# Design review: a nanobody against a DUF1232 domain-containing protein

The target is a DUF1232 domain-containing protein, possibly a single domain of it. Its binding site is a largely hydrophobic helical surface bordered by loops that carry charged residues.

Target sequence: MKRFDVMLEKDISGYEGEFSDIIHQAPAFYRMMTRLLDDKDLPKSMSPQIIAAIAYFILPEDIIPEDKFGPVGYVDDIYLCAFVAYEVMKETGSSDIISRNWDGGRPVIELVEEILNREKELLGNKKERMMQYIGFDEI

Starting nanobody (VHH, 117 residues): EVQLVESGGGLVQPGRSLTLSCAASGFNFELYIMGWYRQAPGKQRELVAAILARRTNYADSVKGRFTISRDNAKNSIYLQMNSLRPEDTALYYCAAPSLLDEDEEYWGQGTQVTVSS

Modelled complex:
């Protein structure tokens, strides 16, 4: 099976459209999620949210082929990864586990905060559906 | 030792329903993409349905007729097959590719589904 992050790199290669500033970070966010899942210091209570973020990338909600065009579709995936990373920092009380699992070109904590501050721009009205998906509505 | 054990196959008439089960053991179930694959005689093995967390993916040929589900407490996945057609006849495999090790995946022995008058 080919690595999913390699496929992401190919899909976004040369993309200069809307949200390109964060879309090019998609492979690094995906790798961070998989590395967090394998990190011995990850609180086990966070594993379901990490897995949900990975599933958001790997298993598209809609399998209509025409929706595969355009890297803009990764914006939701990236936002969810940033949200989950922030929750891990809250749960552990530190940014260390996030930073050591990141290999992107930008400082990850600054990037995560930027993405979360752009919620309306990136998600519009989709946040409630995303929170339902990862189980935050089941409290 | 890792095991994936499928059950629930059989001979059914066209238009009927069947439920397949797969019980997994010997690995951390939540870390694997679970799925159903099928292979008809002389054909290549194909994905039928996959599930990770609460997200699912289906082959076009079964969309709307088949439903995959997952029960982490029982380390099991299921495939509800409705409106069965003769072209659904195949050996159905449970599979578990790893999220963490791209070379690690497990397969069951398969359960036969035959749709015939």
């Amino acid at each position: 099976m080919k690595r999913f992050d390699v496929m992401l790199e190919k899909d976004i290669s040369g993309y200069e459209g809307e949200f390109s500033d964060i879309i090019h970070q998609a492979p690094a966010f995906y790798r961070m999620m998989t590395r967090l899942l394998d990190d011995k210091d990850l609180p086990k209570s966070m594993s379901p949210q990490i897995i949900a973020a990975i599933a958001y990338f790997i298993l598209p909600e809609d399998i209509i082929p025409e929706d595969k065009f355009g890297p803009v579709g990764y914006v939701d995936d990236i936002y969810l990864c940033a949200f989950v990373a922030y929750e891990v920092m809250k749960e552990t009380g530190s940014s260390d586990i996030i930073s050591r699992n990141w290999d992107g070109g930008r400082p990850v904590i600054e990037l995560v905060e930027e993405i979360l501050n752009r919620e309306k721009e990136l998600l519009g009205n989709k946040k409630e559906r995303m929170m339902q998906y990862i189980g935050f509505d089941e409290i | 030792e890792v095991q994936l054990v499928e059950s629930g196959g059989g001979l059914v008439q066209p238009g009927r329903s069947l439920t397949l089960s797969c019980a997994a053991s010997g690995f951390n179930f939540e870390l694997y993409i679970m799925g159903w694959y099928r292979q008809a005689p002389g054909k290549q093995r194909e994905l039928v349905a996959a599930i990770l967390a609460r997200r699912t993916n289906y082959a076009d040929s079964v969309k709307g007729r088949f439903t995959i589900s997952r029960d982490n407490a029982k380390n099991s996945i299921y495939l509800q097959m409705n409106s069965l057609r003769p072209e659904d006849t195949a050996l159905y495999y449970c599979a578990a590719p790893s999220l963490l090790d791209e070379d690690e995946e497990y397969w069951g022995q398969g359960t036969q589904v035959t749709v015939s008058s």

All structures and binding outcomes here are computed predictions, not measurements. Residues are numbered sequentially along each chain, without an antibody numbering scheme. Each variant is made from and compared with the current lead, initially the starting nanobody.

## Leu52Glu

The thing to know about Leu52Glu is that it is predicted to weaken binding greatly. In the lead, CDR2 Leu52 rests against target Ile51 and Ala55, whereas the variant has no reliable modeled pose. Burying a carboxylate against these nonpolar residues is probably costly. Leucine stays.

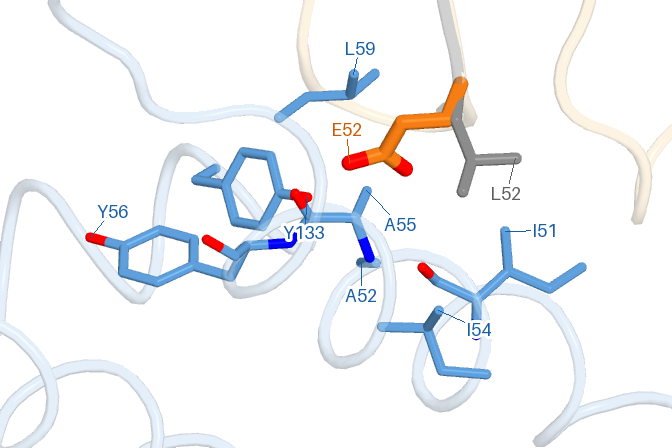
Leu52Glu, overlaid on the earlier pose near target Ile51 and Ala55, with the old side chain gray, the new one orange and target residues blue. Only one of the repeated predictions is pictured each time, with dashes for its possible hydrogen bonds; the text goes by what most predictions agree on, which may be fewer bonds.

## Ala50Val and Ala53Val

The variant with Ala50Val and Ala53Val seems, in the model, to bind far less strongly than the current lead. In CDR2, Ala50 grazes target Leu59 and Ala53 sits against target Ala52. With both valines, the binder cannot be placed with confidence. Branched side chains may crowd a close fit, but neither replacement is tested alone. Both are dropped.

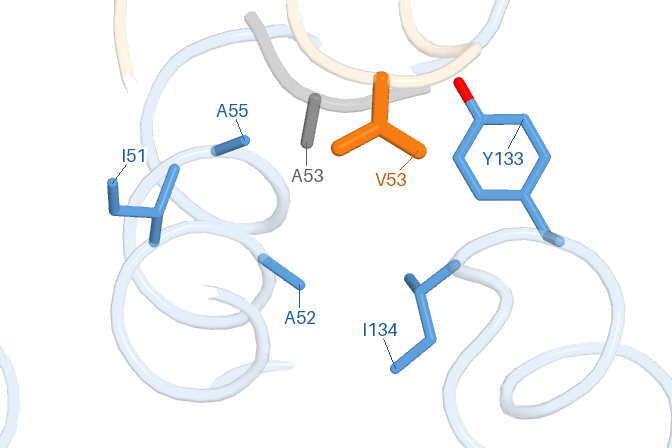
Ala53Val near target Ile51, Ala52, Ala55 and Tyr133.

## Leu99Ile

The sequence containing Leu99Ile is predicted to bind more tightly. CDR3 Leu99 only brushes target Leu37, Ile54 and Ile58, while isoleucine packs against Leu37. Branching nearer the backbone appears to fit this hydrophobic patch better at the same size. This variant becomes the current lead.

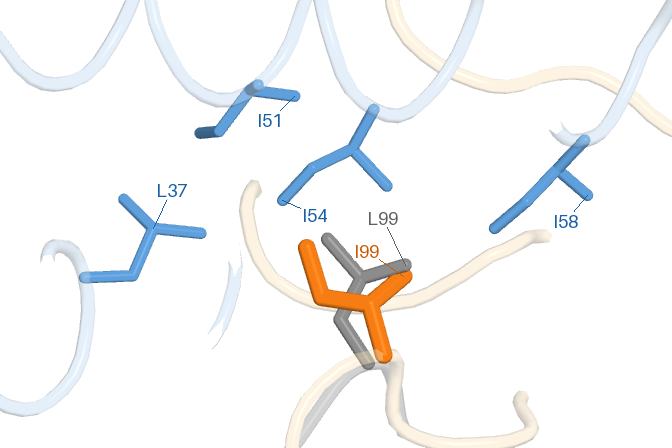
Leu99Ile among target Leu37, Ile51, Ile54 and Ile58.

## Leu52Phe

Set against the current lead, the Leu52Phe variant has far inferior computed binding. Leucine's contacts with target Ile51 and Ala55 give way to an uncertain pose. Phenylalanine is also hydrophobic, so the likely problem is that its rigid ring is too bulky here. Leucine is retained.

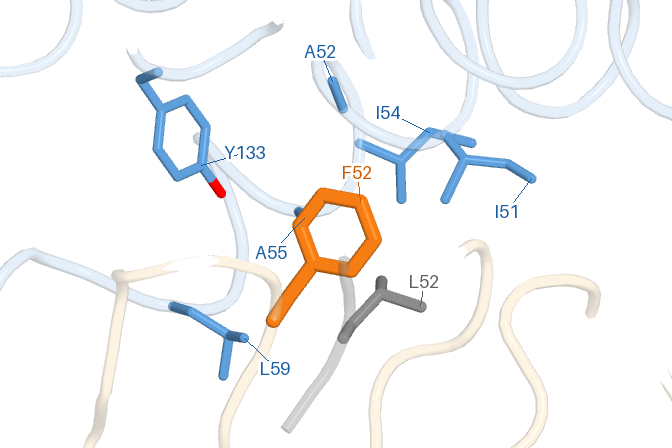
Leu52Phe near target Ile51, Ile54, Ala55 and Leu59.

## Arg55Glu and Tyr58Lys

Carrying Arg55Glu and Tyr58Lys, the binder falls far short of the current lead in predicted binding. CDR2 Arg55 lies against target Ala55, Tyr56, Leu59 and Glu61, with a hydrogen bond to the Leu59 backbone and a salt bridge to Glu61. Binder Tyr58 has no consistent contact.

No dependable pose emerges for the variant. Reversing the charge beside target Glu61 is a plausible cause, though the effect of Tyr58Lys cannot be separated. Neither is kept.

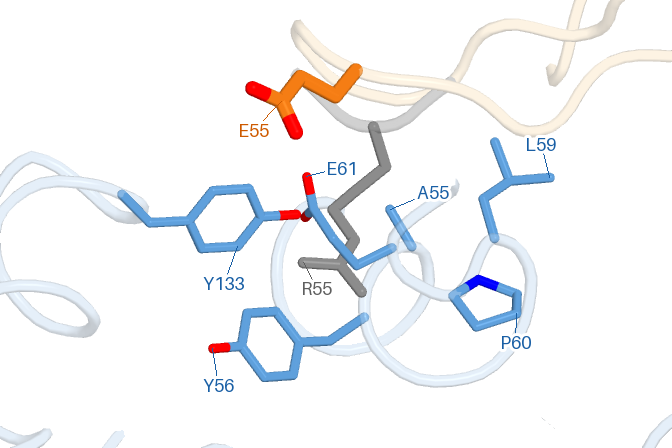
Arg55Glu, overlaid on the earlier pose near target Tyr56, Leu59 and Glu61.

## Leu31Tyr and Ile33Val

Together, Leu31Tyr and Ile33Val in CDR1 favor predicted binding. Tyr31 meets target Leu37 and Ile51, as leucine does. Position 33 shifts from target Ile58 to Leu59, and binder Leu52 gains contact with Ile58. A broader ring and a smaller valine may let the loops settle more closely, but the gain belongs to the pair. Both enter the current lead.

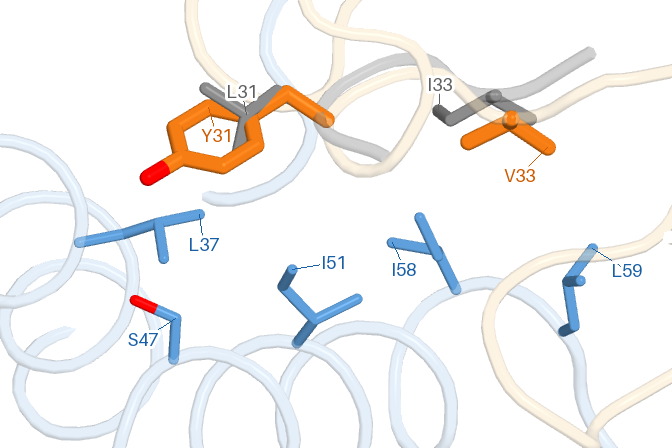
Leu31Tyr and Ile33Val with target Leu37, Ile51, Ile58 and Leu59.

## Glu102Arg

The main point about Glu102Arg is that it weakens the modeled interaction. CDR3 Glu102 lies against target Arg3 and Phe4 and hydrogen-bonds to their backbone. Arginine instead forms a salt bridge with target Asp38, while binder Val33 loses target Leu59 and binder Leu100 loses target Thr34. The new ion pair apparently does not repay these losses, so glutamate stays.

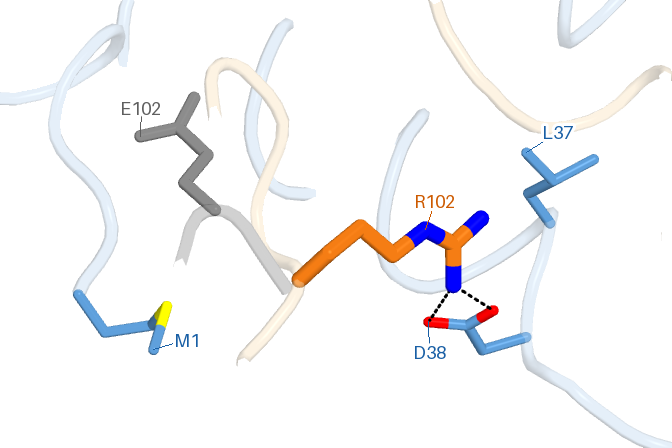
Glu102Arg near target Met1, Leu37 and Asp38, with the old binder overlaid on the new pose.

## Tyr31Ile

It seems from the prediction that the Tyr31Ile variant binds less strongly than the current lead. Tyrosine spans target Leu37 and Ile51, but isoleucine keeps only Leu37, perhaps for lack of reach. Binder Val33 also loses target Leu59, although binder Glu102 gains a hydrogen bond to target Tyr30. The lead is unchanged.

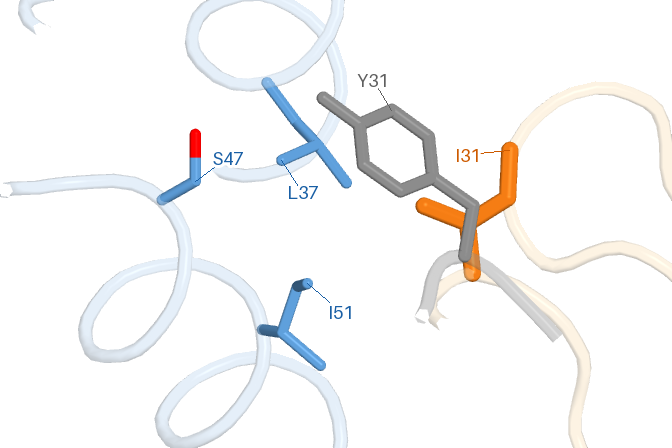
Tyr31Ile beside target Leu37, Ser47 and Ile51.

## Tyr31Glu and Asp103Ser

The sequence containing Tyr31Glu and Asp103Ser is expected to bind more loosely. Glutamate only skims target Leu37 and Ile51, where tyrosine packs, and CDR3 position 103 makes no lasting contact as either residue. A charge facing nonpolar side chains is the likelier explanation, though Asp103Ser may contribute. Both are set aside.

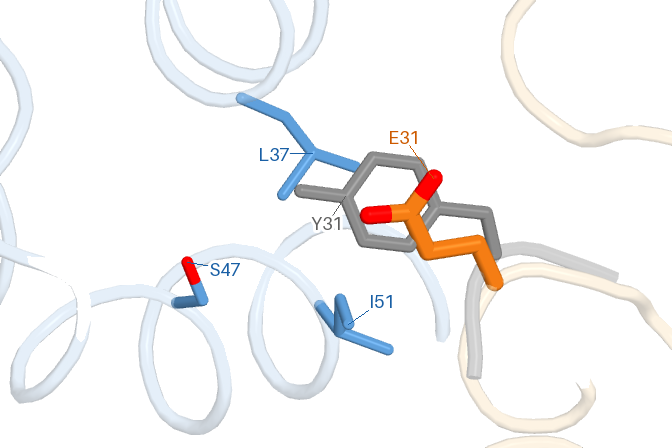
Tyr31Glu beside target Leu37, Ser47 and Ile51.

## Tyr31Lys

When the Tyr31Lys variant is compared with the current lead, its predicted binding is far inferior. Lysine keeps target Leu37 but loses Ile51. Elsewhere, binder Leu52 loses target Ile58, binder Ile99 loses target Leu37, and binder Glu102 loses its hydrogen bond to the target Arg3 backbone. A flexible, charged side chain here may unsettle all three loops. Tyrosine stays.

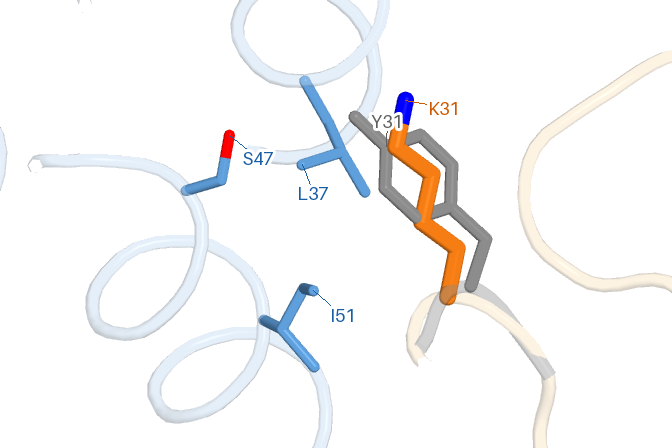
Tyr31Lys beside target Leu37, Ser47 and Ile51.

## Val33Met

The binder carrying Val33Met underperforms the current lead in computed binding. Methionine keeps valine's contact with target Leu59 and adds Ile58, and binder Pro97 now meets target Met1. However, binder Glu102 loses its hydrogen bond to the target Arg3 backbone. The longer side chain may gain packing at the expense of CDR3 alignment. Valine is retained.

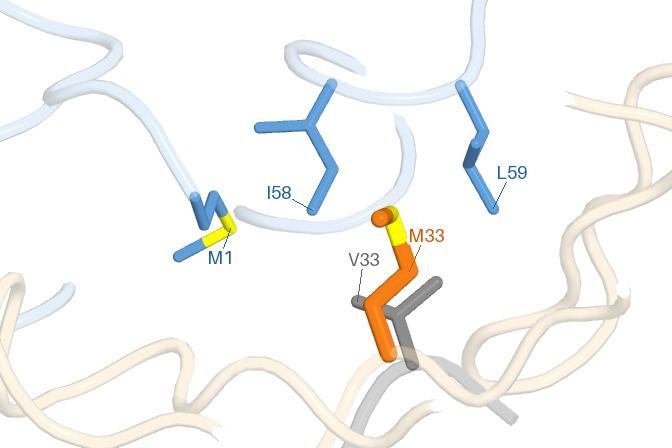
Val33Met with target Met1, Ile58 and Leu59.

## Tyr31Val and Leu100Met

Combining Tyr31Val and Leu100Met strongly disfavors modeled binding. Val31 still reaches target Leu37 and Ile51, but Met100 holds none of Leu100's contacts with target Thr34, Leu37 and Asp38. Binder Ile99 moves from target Leu37 to Ile58, while binder Val33 and Arg54 lose their packing against target Leu59 and Tyr133, respectively. Losing a CDR3 anchor could explain this, but either replacement may be responsible. Neither is carried forward.

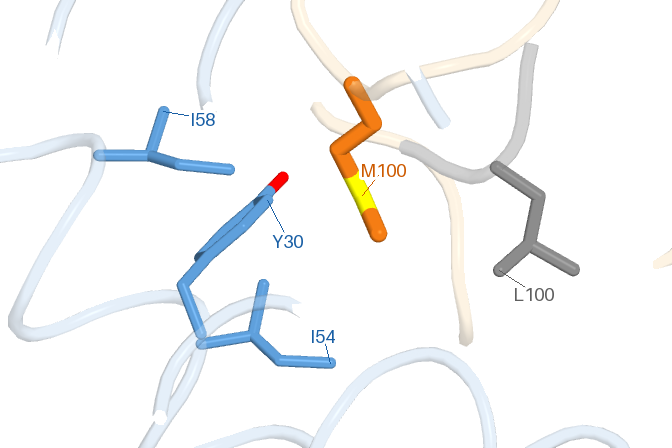
Leu100Met near target Tyr30, Ile54 and Ile58, with the old binder overlaid on the new pose.

## Leu52Asp and Asp103Tyr

What matters about Leu52Asp with Asp103Tyr is that the pair greatly weakens the predicted interaction. In the lead, Leu52 contacts target Ile51, Ala55 and Ile58, and binder Asp103 has no stable partner on the target. The variant's placement is unresolved. As with Leu52Glu, an acid probably suits this hydrophobic patch poorly, although Asp103Tyr is not isolated. Both are dropped.

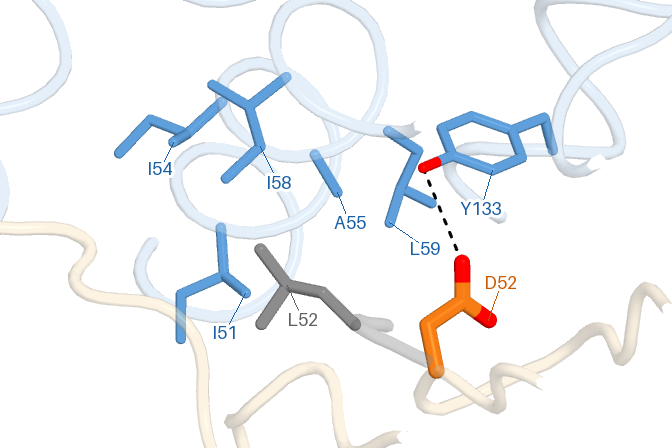
Leu52Asp near target Ile51, Ala55 and Ile58.

## Pro97Ser

The Pro97Ser variant appears, in the model, to bind far more strongly than the current lead. Neither residue at this CDR3 position makes a persistent target contact, so the contacts do not explain the gain. One possibility is that removing proline's backbone constraint helps the loop position its other side chains. This variant becomes the current lead.

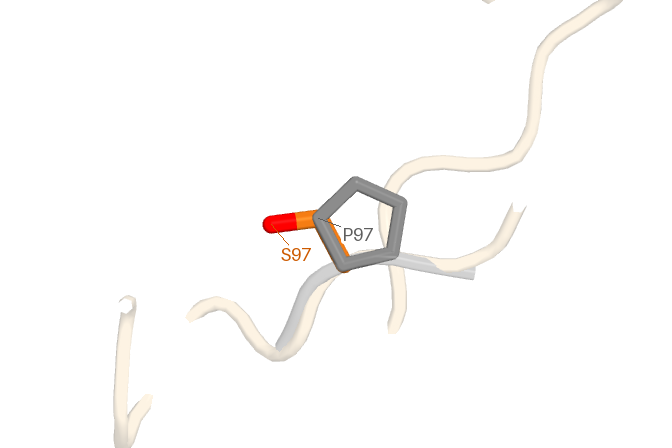
Pro97Ser, with no target residue close enough to be drawn.

## Ile51Thr

The sequence containing Ile51Thr is predicted to bind about as tightly as the current lead. At this CDR2 position, both isoleucine and threonine only graze target Leu59, which may be why a smaller, more polar residue is tolerated. The lead keeps isoleucine.

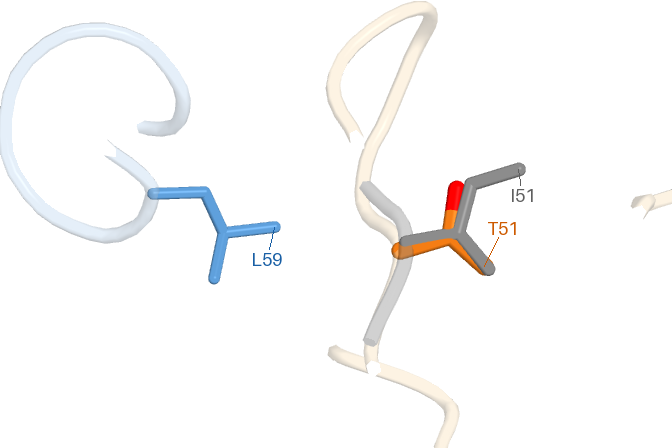
Binder Ile51Thr beside target Leu59.

## The final design and what the target wants

The best design carries Leu31Tyr, Ile33Val, Pro97Ser and Leu99Ile. Its predicted binding is far better than that of the starting nanobody, and its interface is modeled with confidence.

Final sequence: EVQLVESGGGLVQPGRSLTLSCAASGFNFEYYVMGWYRQAPGKQRELVAAILARRTNYADSVKGRFTISRDNAKNSIYLQMNSLRPEDTALYYCAASSILDEDEEYWGQGTQVTVSS

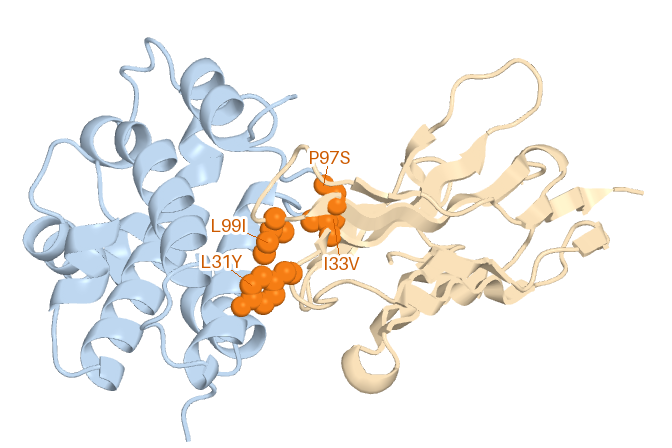
The final complex, with the target pale blue, the binder pale orange and the side chains that differ from the start as orange spheres.

The predictions favor closely fitted hydrophobic side chains over the target's helices. Binder Tyr31 covers target Leu37 and Ile51, and Leu52 meets target Ile51 and Ala55. In CDR3, Ile99 lies on target Leu37, Ile51 and Ile54, and Leu100 on target Thr34, Leu37 and Asp38. Shape appears to matter: tyrosine is preferred to isoleucine at 31, leucine to phenylalanine at 52, and isoleucine to leucine at 99.

Around this core, the models favor long polar side chains that reach the target's backbone. Binder Arg54 hydrogen-bonds to that of Gln132, Arg55 to that of Leu59, and Glu102 to those of Arg3 and Phe4. Glu102 also bonds to target Tyr30, and framework Lys63 forms a salt bridge with target Asp62. The roles of Arg54 and Lys63 rest on contacts alone. In supporting positions of the binder, serine is strongly preferred to proline at 97, and valine is preferred to methionine at 33.

The predictions argue against charge at binder positions 31 and 52, extra bulk at 52, and charge reversal at 102. Evidence from paired replacements, which is less certain, also favors keeping Arg55, Leu100 and the small alanines at 50 and 53.